# Swaps in a minibinder against a polyketide cyclase/dehydrase

The target was a polyketide cyclase/dehydrase from Turneriella parva.

Target sequence: MKYCMAALVMLMHCKSIETKIEIEAPPEVVWAEFSDFDKYGEWNPFLRVSGEMKPGSKLAVAFHRSGDDWFKMNPTVLEASNRHLIWRGRLLMPGIFTGEHEFRFEQTEKGQTVFYHNEKFNGLIVPFFPLGDTERKFEAMNAALKKRAEHATRKPK

Starting binder sequence: SLIIMILEISIIQMLLILEMLNKLKEQYKNDSDLKRFPEEMIGNVQKALKETYEEYLEEKAEEAAAQ

Modelled complex:
Amino acid sequence: MKYCMAALVMLMHCKSIETKIEIEAPPEVVWAEFSDFDKYGEWNPFLRVSGEMKPGSKLAVAFHRSGDDWFKMNPTVLEASNRHLIWRGRLLMPGIFTGEHEFRFEQTEKGQTVFYHNEKFNGLIVPFFPLGDTERKFEAMNAALKKRAEHATRKPK
Amino acid sequence: SLIIMILEISIIQMLLILEMLNKLKEQYKNDSDLKRFPEEMIGNVQKALKETYEEYLEEKAEEAAAQ
Repeated sequence: MKYCMAALVMLMHCKSIETKIEIEAPPEVVWAEFSDFDKYGEWNPFLRVSGEMKPGSKLAVAFHRSGDDWFKMNPTVLEASNRHLIWRGRLLMPGIFTGEHEFRFEQTEKGQTVFYHNEKFNGLIVPFFPLGDTERKFEAMNAALKKRAEHATRKPK
Repeated sequence: SLIIMILEISIIQMLLILEMLNKLKEQYKNDSDLKRFPEEMIGNVQKALKETYEEYLEEKAEEAAAQ
């Protein structure tokens, strides 16, 4: 399959990660835990976030890589309403490497939550960017949020 | 052939990407977080280029043998 790699480099400049998890808590509870960025150090194995969740604002985001190694960016918020957060990070210059990171919380028929955690990568060097264990890291965050939100539901304030 | 032409275009694209990444590496050398990105990507592109060039040489040899 020699041609598949060459064709991929020539024809595609995008990759995506799509994850989801069902959380046994109402979306308002899950969103409250997710949007409390200052508490991320207590539960979130993947992200540290600070800044204002408002379209056009820049956030300070650190992505965990390994051990004590974190990769820091300042993405711009594109969407921050209706329990939906999208931010866009650009590295180096426009057109080189852009990621749109999405967090979306939808209610199930039983009043619980489906948490969608996605990212789309676009740009000239995306074919050479190994995703590695990035999807597993998304899923680890998803599971940690599930655990946190479900605990909050069982422990009324 | 079409296969050889695709490989040639891919090689040219990767050489141009390497030139750009080397410039960005120099531009961001004093940014402790961003300097690592061009450095890592240069290695990845170099590996892909080497593998693609080896495929290109194999296809050229096979085409010559078929003549």

All structures, and the effect of every swap, were predicted by computation rather than measured.

## L7V+L24N+E59W

On the binder's first helix, L7 grazed target A6 and L24 rested on target L92; E59, on the second, had no steady partner. When introduced into this binder, L7V+L24N+E59W impaired predicted binding. The mutant could not be placed reliably on the target. Polar asparagine may have spoiled a leucine-to-leucine contact, though no swap was tested alone. The starting design remained the incumbent, the best so far.

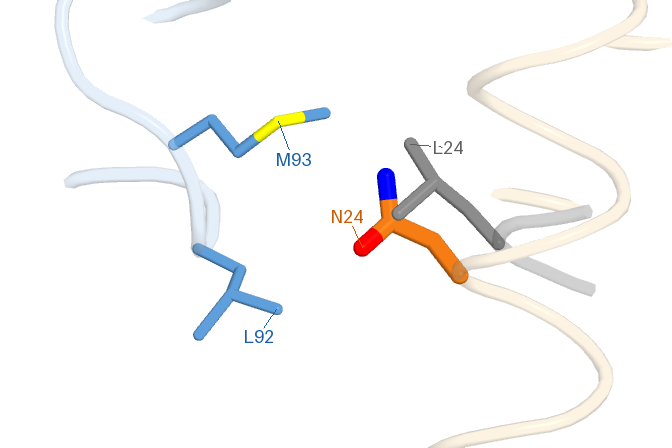
Binder swap L24N beside target L92 and M93, with the old side chain gray, the new one orange and target residues blue. Throughout, dashed lines are the polar contacts of just the one model drawn; only those that persist from model to model count as bonds in the text.

## I17Y+L24V+E62R

Binder I17, on the first helix, lay against target F128, and binder L24 against target L92; binder E62 made no lasting contact. The verdict on I17Y+L24V+E62R: predicted binding went down. No dependable pose emerged, and the swaps were dropped. Tyrosine may have crowded its site, or the shorter valine may have fallen short of its partner.

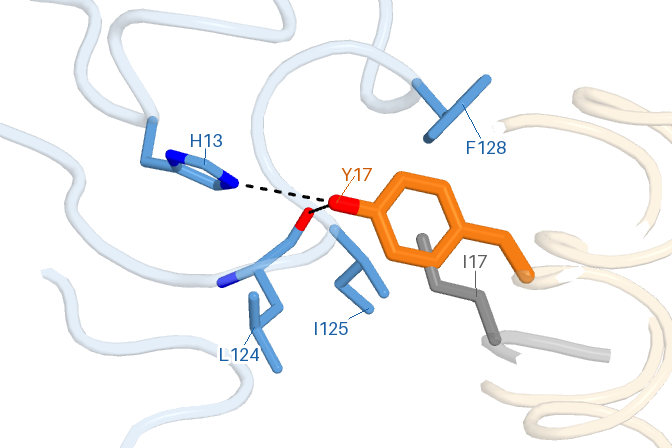
Binder swap I17Y among target H13, L124, I125 and F128.

## R36A+F37Y+N44D

On the binder's second helix, R36 formed a salt bridge with target D69 while sitting near the like-charged target R65. Binder F37 nestled among target L91, F97, I125 and F129, and binder N44 hydrogen-bonded to the backbone of target F128. After R36A+F37Y+N44D, the binder was expected to bind more loosely. Its placement became uncertain, and it was discarded. Burying a tyrosine hydroxyl could have been costly, and aspartate lacks asparagine's hydrogen-bond donor.

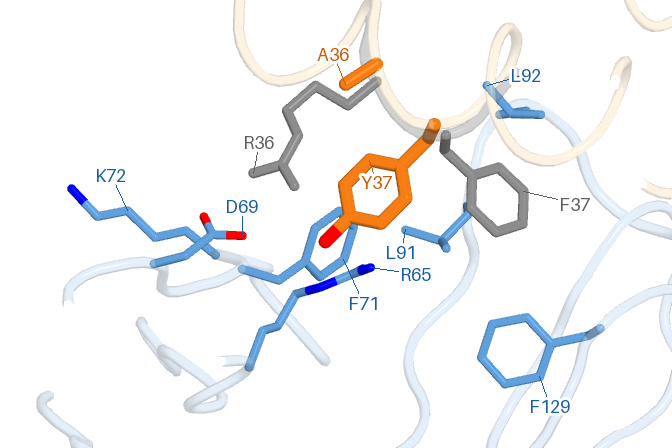
Binder swaps F37Y and R36A, laid onto the earlier pose, with target R65, D69, F71, K72, L91, L92 and F129.

## L24F

This swap put an aromatic ring in place of binder L24, which leaned on target L92. Judged against the incumbent, the L24F mutant's modelled hold was firmer. Binder F24 reached both L92 and M93 of the target, although binder E55 and E58 lost target K2. The larger side chain probably covered more of this hydrophobic loop, consistent with the poorer mutants carrying asparagine or valine here. L24F became the incumbent.

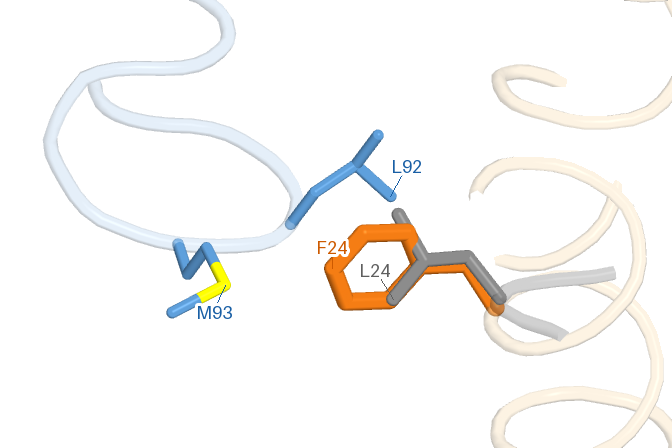
Binder swap L24F beside target L92 and M93.

## I6P+V45P

Binder I6, on the first helix, had no steady partner, while V45, on the second, touched target F128. When introduced into the incumbent, I6P+V45P severely impaired predicted binding. No reliable complex resulted, and neither swap was kept. Proline lacks the backbone hydrogen that helical bonding needs, so either helix, or both, may have been distorted.

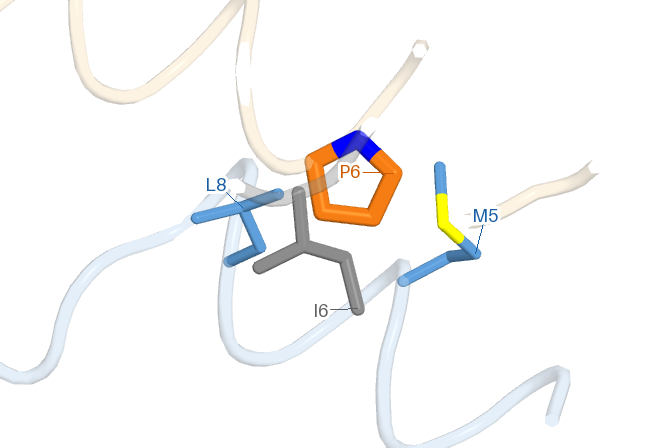
Binder swap I6P, laid onto the earlier pose, near target M5 and L8.

## M41A

Binder M41, on the second helix, spanned target I125, F128 and F129. As for M41A, computed binding stayed about where it was. Alanine retained only target F129, which binder E40 now also touched, and binder M20 lost target L124. The added contact may have partly offset the lost packing. The incumbent kept its methionine.

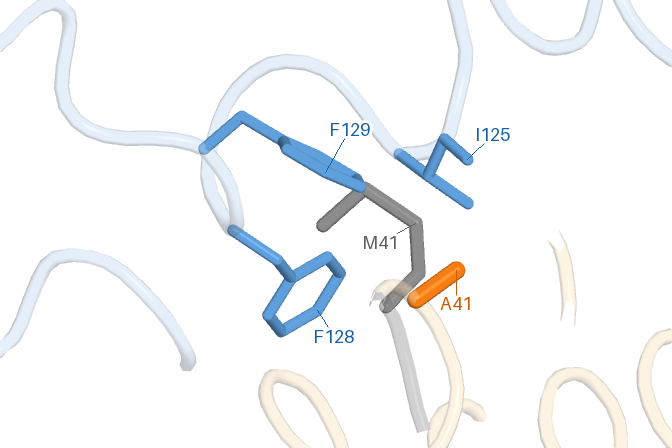
Binder swap M41A facing target I125, F128 and F129.

## M41D+N44L+V45M

Binder M41, N44 and V45 all pressed on target F128, with N44 also bonding to its backbone. After M41D+N44L+V45M, the binder was predicted to bind far more loosely. It found no trustworthy pose and was set aside. A charge against hydrophobic surface, a lost hydrogen bond and crowding by the longer residue 45 were all plausible causes.

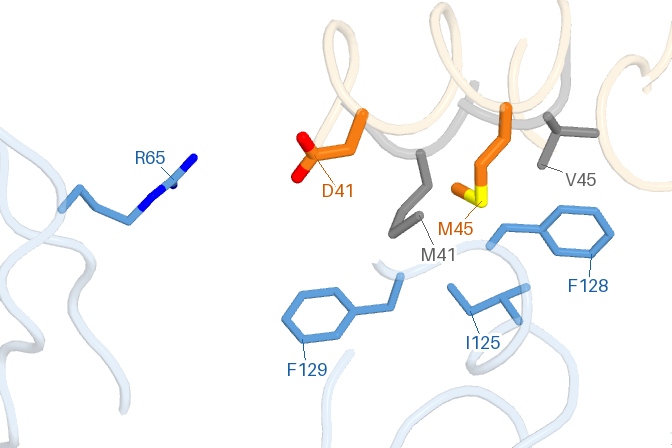
Binder swaps M41D and V45M, laid onto the earlier pose, with target R65, I125, F128 and F129.

## I6L+S32G+R36Q

Binder I6 and second-helix S32 had no regular partners, while binder R36 lay near both D69 and R65 of the target. Judged against the incumbent, the I6L+S32G+R36Q mutant's predicted hold was firmer, and it became the new incumbent.

Binder L6 brushed target A6 and M10, binder G32 stayed free, and binder Q36 lightly touched target R65 and D69. Binder Q13, L34 and E55 gained contacts with target V9, F71 and K2, respectively. Relieving repulsion between the arginines may have outweighed losing the salt bridge, but no swap could be credited alone.

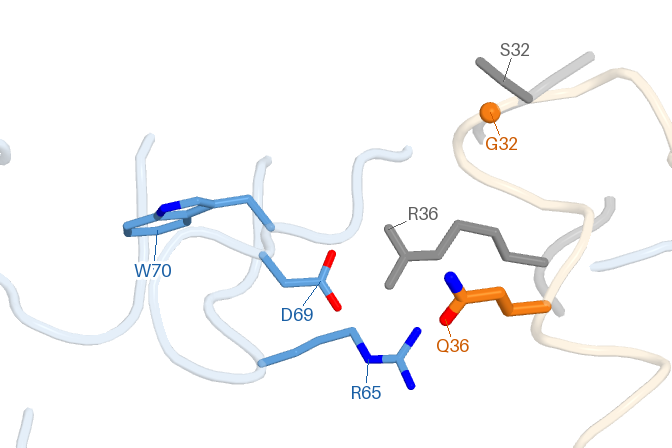
Binder swaps R36Q and S32G near target R65, D69 and W70.

## Q36S+M41A

Binder Q36 skimmed target R65 and D69, and binder M41 covered target I125, F128 and F129. When introduced together, Q36S+M41A impaired modelled binding. Serine only grazed target R65, and alanine kept only target F129. Binder F37 and E40 also gained target F129, while binder Q13 lost target V9. Reduced hydrophobic packing was the likelier cost, and the incumbent stood.

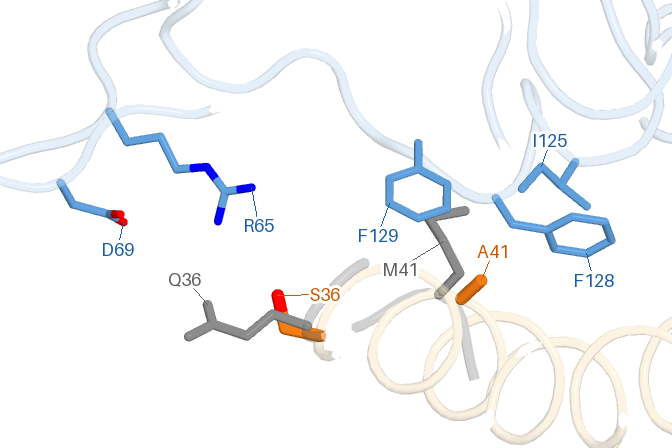
Binder swaps M41A and Q36S with target R65, D69, I125, F128 and F129.

## M41A on the I6L+L24F+S32G+R36Q background

Binder M41, still against target I125, F128 and F129, was now the only residue changed. The result for M41A: predicted binding went down, so methionine stayed. Alanine again reached only target F129, but this time the binder shifted, and its D33 and L34 left target K72 and F71. Since the same swap had been tolerated earlier, the value of methionine's bulk apparently depended on the surrounding sequence.

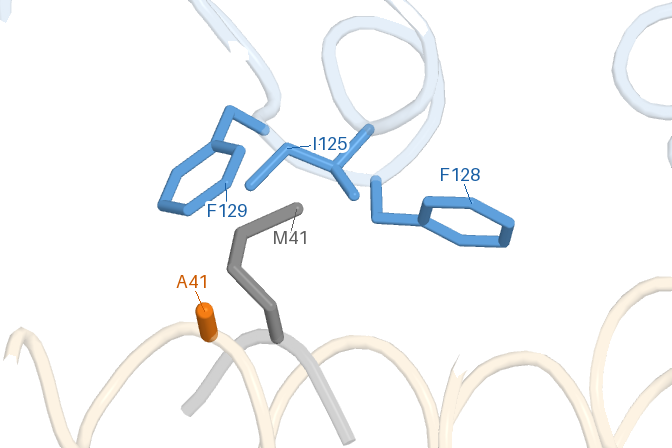
Binder swap M41A beside target I125, F128 and F129.

## L34D

Binder L34, on the second helix, sat against target F71. After L34D, the binder was expected to bind more loosely, and the swap was rejected. Aspartate found no steady partner and the pose moved. Binder F37 lost target L91 and F97, and binder D33 lost target K72, while binder E40 and M41 gained target F129 and L91, respectively. Leucine had probably helped seat this end of the helix on a surface unsuited to a carboxylate.

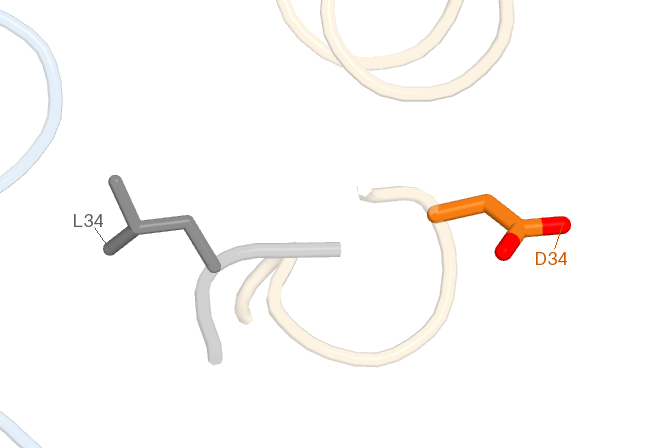
Binder swap L34D, with the old binder laid onto the new pose and no target residue close enough to draw.

## Q36S

Binder Q36 made only glancing contact with target R65 and D69. Judged against the incumbent, the Q36S mutant's computed hold was neither firmer nor looser. Serine just brushed target R65, suggesting that glutamine's extra length added little and that M41A had driven the decline of Q36S+M41A. The incumbent was unchanged.

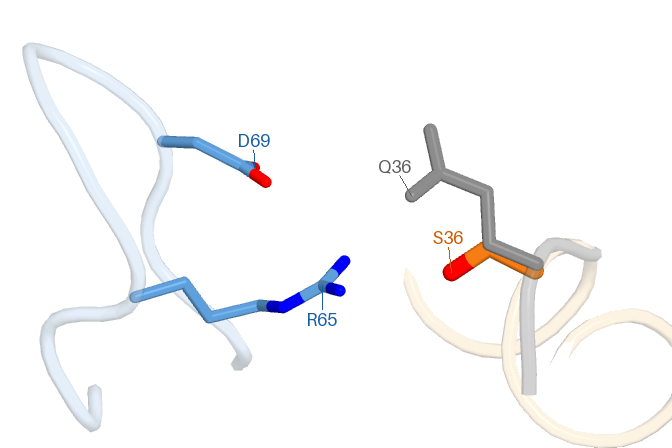
Binder swap Q36S near target R65 and D69.

## F24L+D33S+E55M

Binder F24 lay on target L92 and M93; on the binder's second helix, D33 touched target K72 and E55 touched target K2. When introduced into this binder, F24L+D33S+E55M impaired predicted binding and was not retained. Binder L24 and M55 kept those partners, but S33 had none. Binder L34 lost target F71 and binder F37 lost target L91 and F97, although binder P38 gained target L92. Poorer seating of the second helix may have explained the decline, with the responsible swap unresolved.

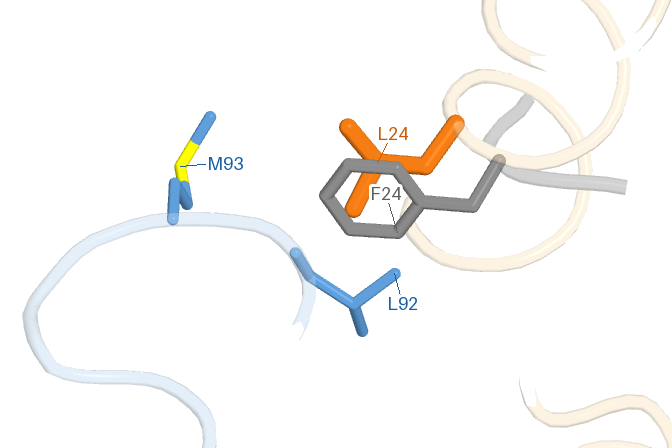
Binder swap F24L beside target L92 and M93.

## S10M+L34D+E62K

Binder S10, on the first helix, skimmed target M5, A6 and V9; binder L34 rested on target F71, and binder E62 grazed target K2. The verdict on S10M+L34D+E62K: modelled binding went down, and the incumbent stayed.

In a shifted pose, binder M10 met target L8, while binder D34 and K62 lacked steady partners. Binder P38 gained target F71 and L91, but binder Q13, D33 and F37 lost target V9, K72 and L91, respectively. L34D, already unfavorable alone, was the leading suspect.

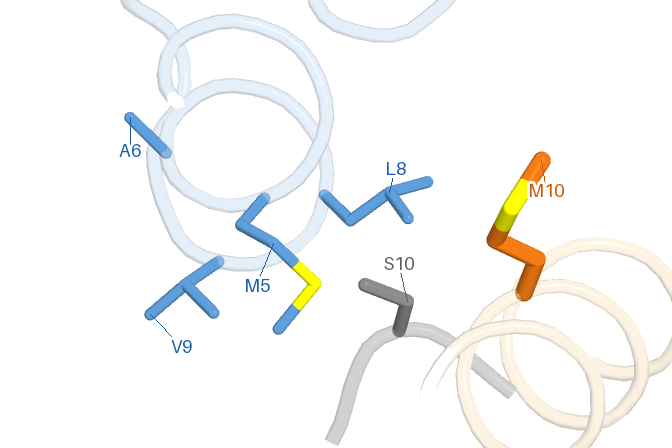
Binder swap S10M among target M5, A6, L8 and V9.

## Q36S+P38T

Binder Q36 lightly touched target R65 and D69, and binder P38, within the second helix, grazed target L92. After Q36S+P38T, the binder was predicted to bind far more tightly, and this mutant became the incumbent.

Binder S36 now hydrogen-bonded to target R65, while binder T38 still only grazed target L92. Binder D33 exchanged packing on target K72 for a hydrogen bond to its backbone, despite approaching the like-charged target D69. Binder L34 moved from target F71 to L91, and binder Q13 lost target V9. Because Q36S alone had been neutral, the gain pointed to P38T or the combination. Removing proline may have let the helix settle into better bonding geometry.

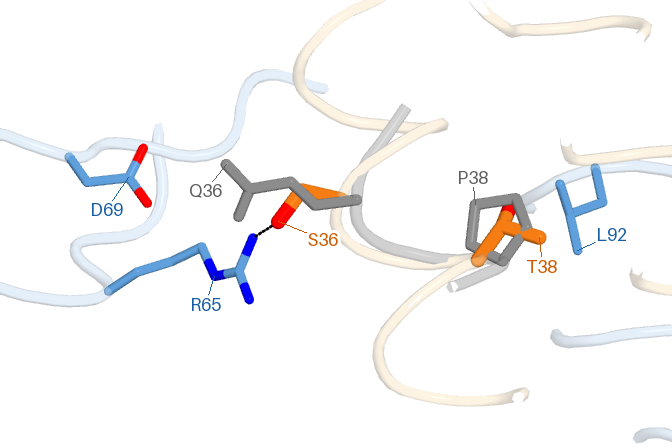
Binder swaps Q36S and P38T with target R65, D69 and L92.

## I9E+V45W

Binder I9, on the first helix, had no steady contact in this incumbent, and binder V45 abutted target F128. Judged against the incumbent, the I9E+V45W mutant's predicted hold was far looser. It could not be positioned with confidence and was dropped. Tryptophan was probably too large for valine's space, though the new charge could also have contributed.

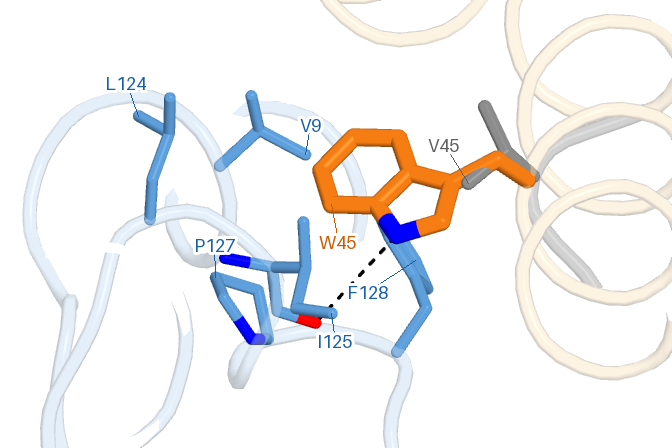
Binder swap V45W with target V9, L124, I125, P127 and F128.

## S10T

Binder S10 no longer had a consistent partner. When introduced into this binder, S10T had essentially no effect on computed binding. Threonine brushed target M5, A6 and V9, presumably too lightly for its extra methyl group to matter. Serine was retained.

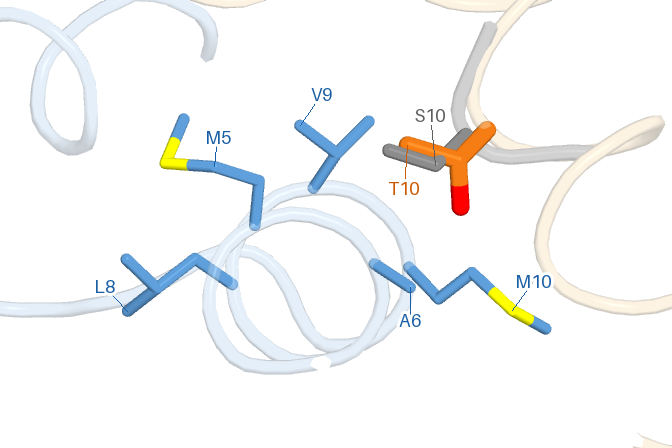
Binder swap S10T near target M5, A6, L8, V9 and M10.

## L21N+E55K

Binder L21, on the first helix, pressed on target I125, and binder E55 lay against target K2. As for L21N+E55K, predicted binding fell sharply, and both swaps were discarded. Neither new residue held a contact. Binder M20 lost target L124, binder D33 moved away from target D69, and binder T38 settled on target L92. Lost hydrophobic packing, repulsion between lysines, or both could have been responsible.

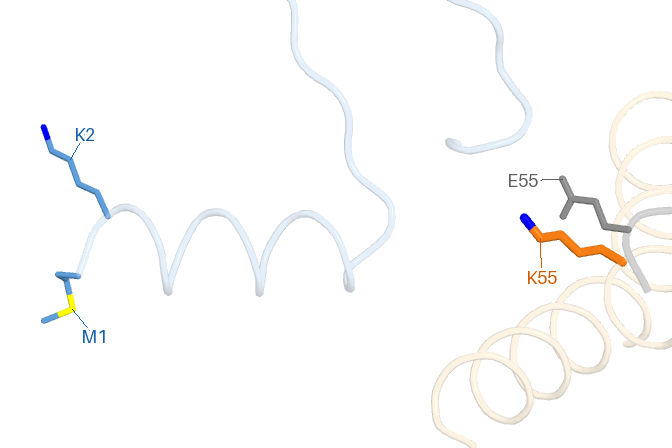
Binder swap E55K near target M1 and K2.

## I3V+L6F+I9V

Early in the binder's first helix, I3 touched target Y3, while L6 and I9 had no steady partners. After I3V+L6F+I9V, the binder was expected to bind much as before. Binder V3 and V9 made no lasting contact, but binder F6 reached target A6 and binder Q13 regained target V9. Either the changes balanced or this end contributed little. The incumbent remained.

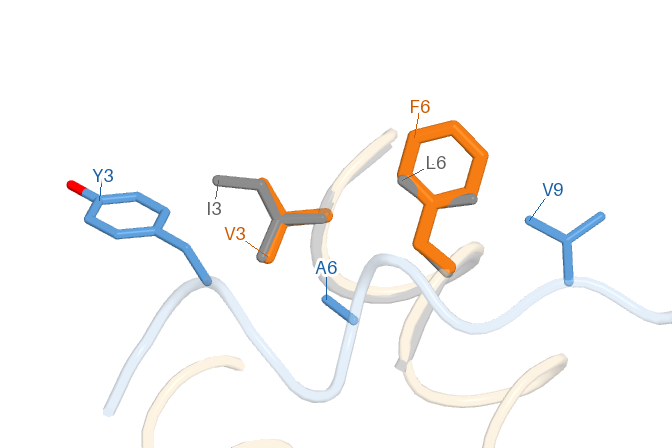
Binder swaps L6F and I3V near target Y3, A6 and V9.

## The final design: I6L+L24F+S32G+R36S+P38T

The best design overall was the incumbent established by Q36S+P38T. Its interface was modelled with confidence, and its predicted binding was far better than that of the starting design.

Final binder sequence: SLIIMLLEISIIQMLLILEMLNKFKEQYKNDGDLKSFTEEMIGNVQKALKETYEEYLEEKAEEAAAQ

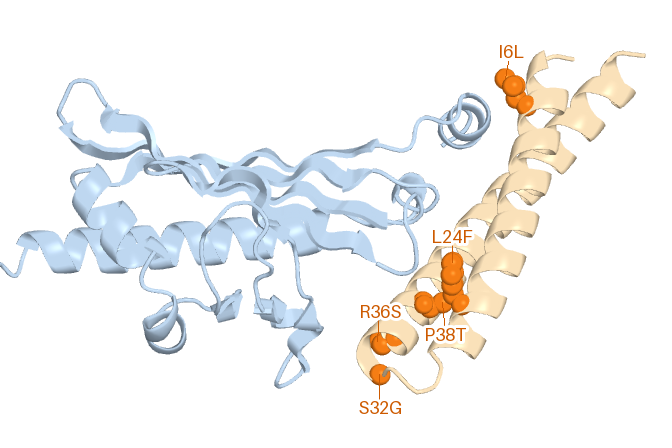
The whole final complex, with the target pale blue, the binder pale orange and side chains that differ from the start as orange spheres.

## What this target wanted from a binder

The predictions favored hydrophobic coverage of two target regions. Around target L124, I125, F128 and F129 lay binder M14, I17, M20, L21, M41, V45 and A48, with binder N44 supplying a hydrogen bond to the target backbone. On the target loop bearing L92, M93 and I96, phenylalanine at binder position 24 was favored over leucine, and binder Y28 bonded to the backbone of target L92. Binder F37 bridged the two regions, supported by a nonpolar L34.

At the polar edge, the favored design met target R65 with a salt bridge from binder E40 and a hydrogen bond from the small, neutral binder S36, accompanied by threonine instead of proline at position 38. Binder D33 bonded to the backbone of target K72, and the acidic binder E55 lay against target K2. Binder positions 3, 6, 9 and 10 tolerated swaps of similar chemistry.

The predictions argued directly against aspartate at binder position 34 and, depending on background, alanine at 41. On evidence from combined swaps only, they also disfavored new prolines in the helices, polar or charged residues at binder positions 21, 24 and 41, tyrosine at 17 or 37, bulky residues at 45, and lysine facing target K2.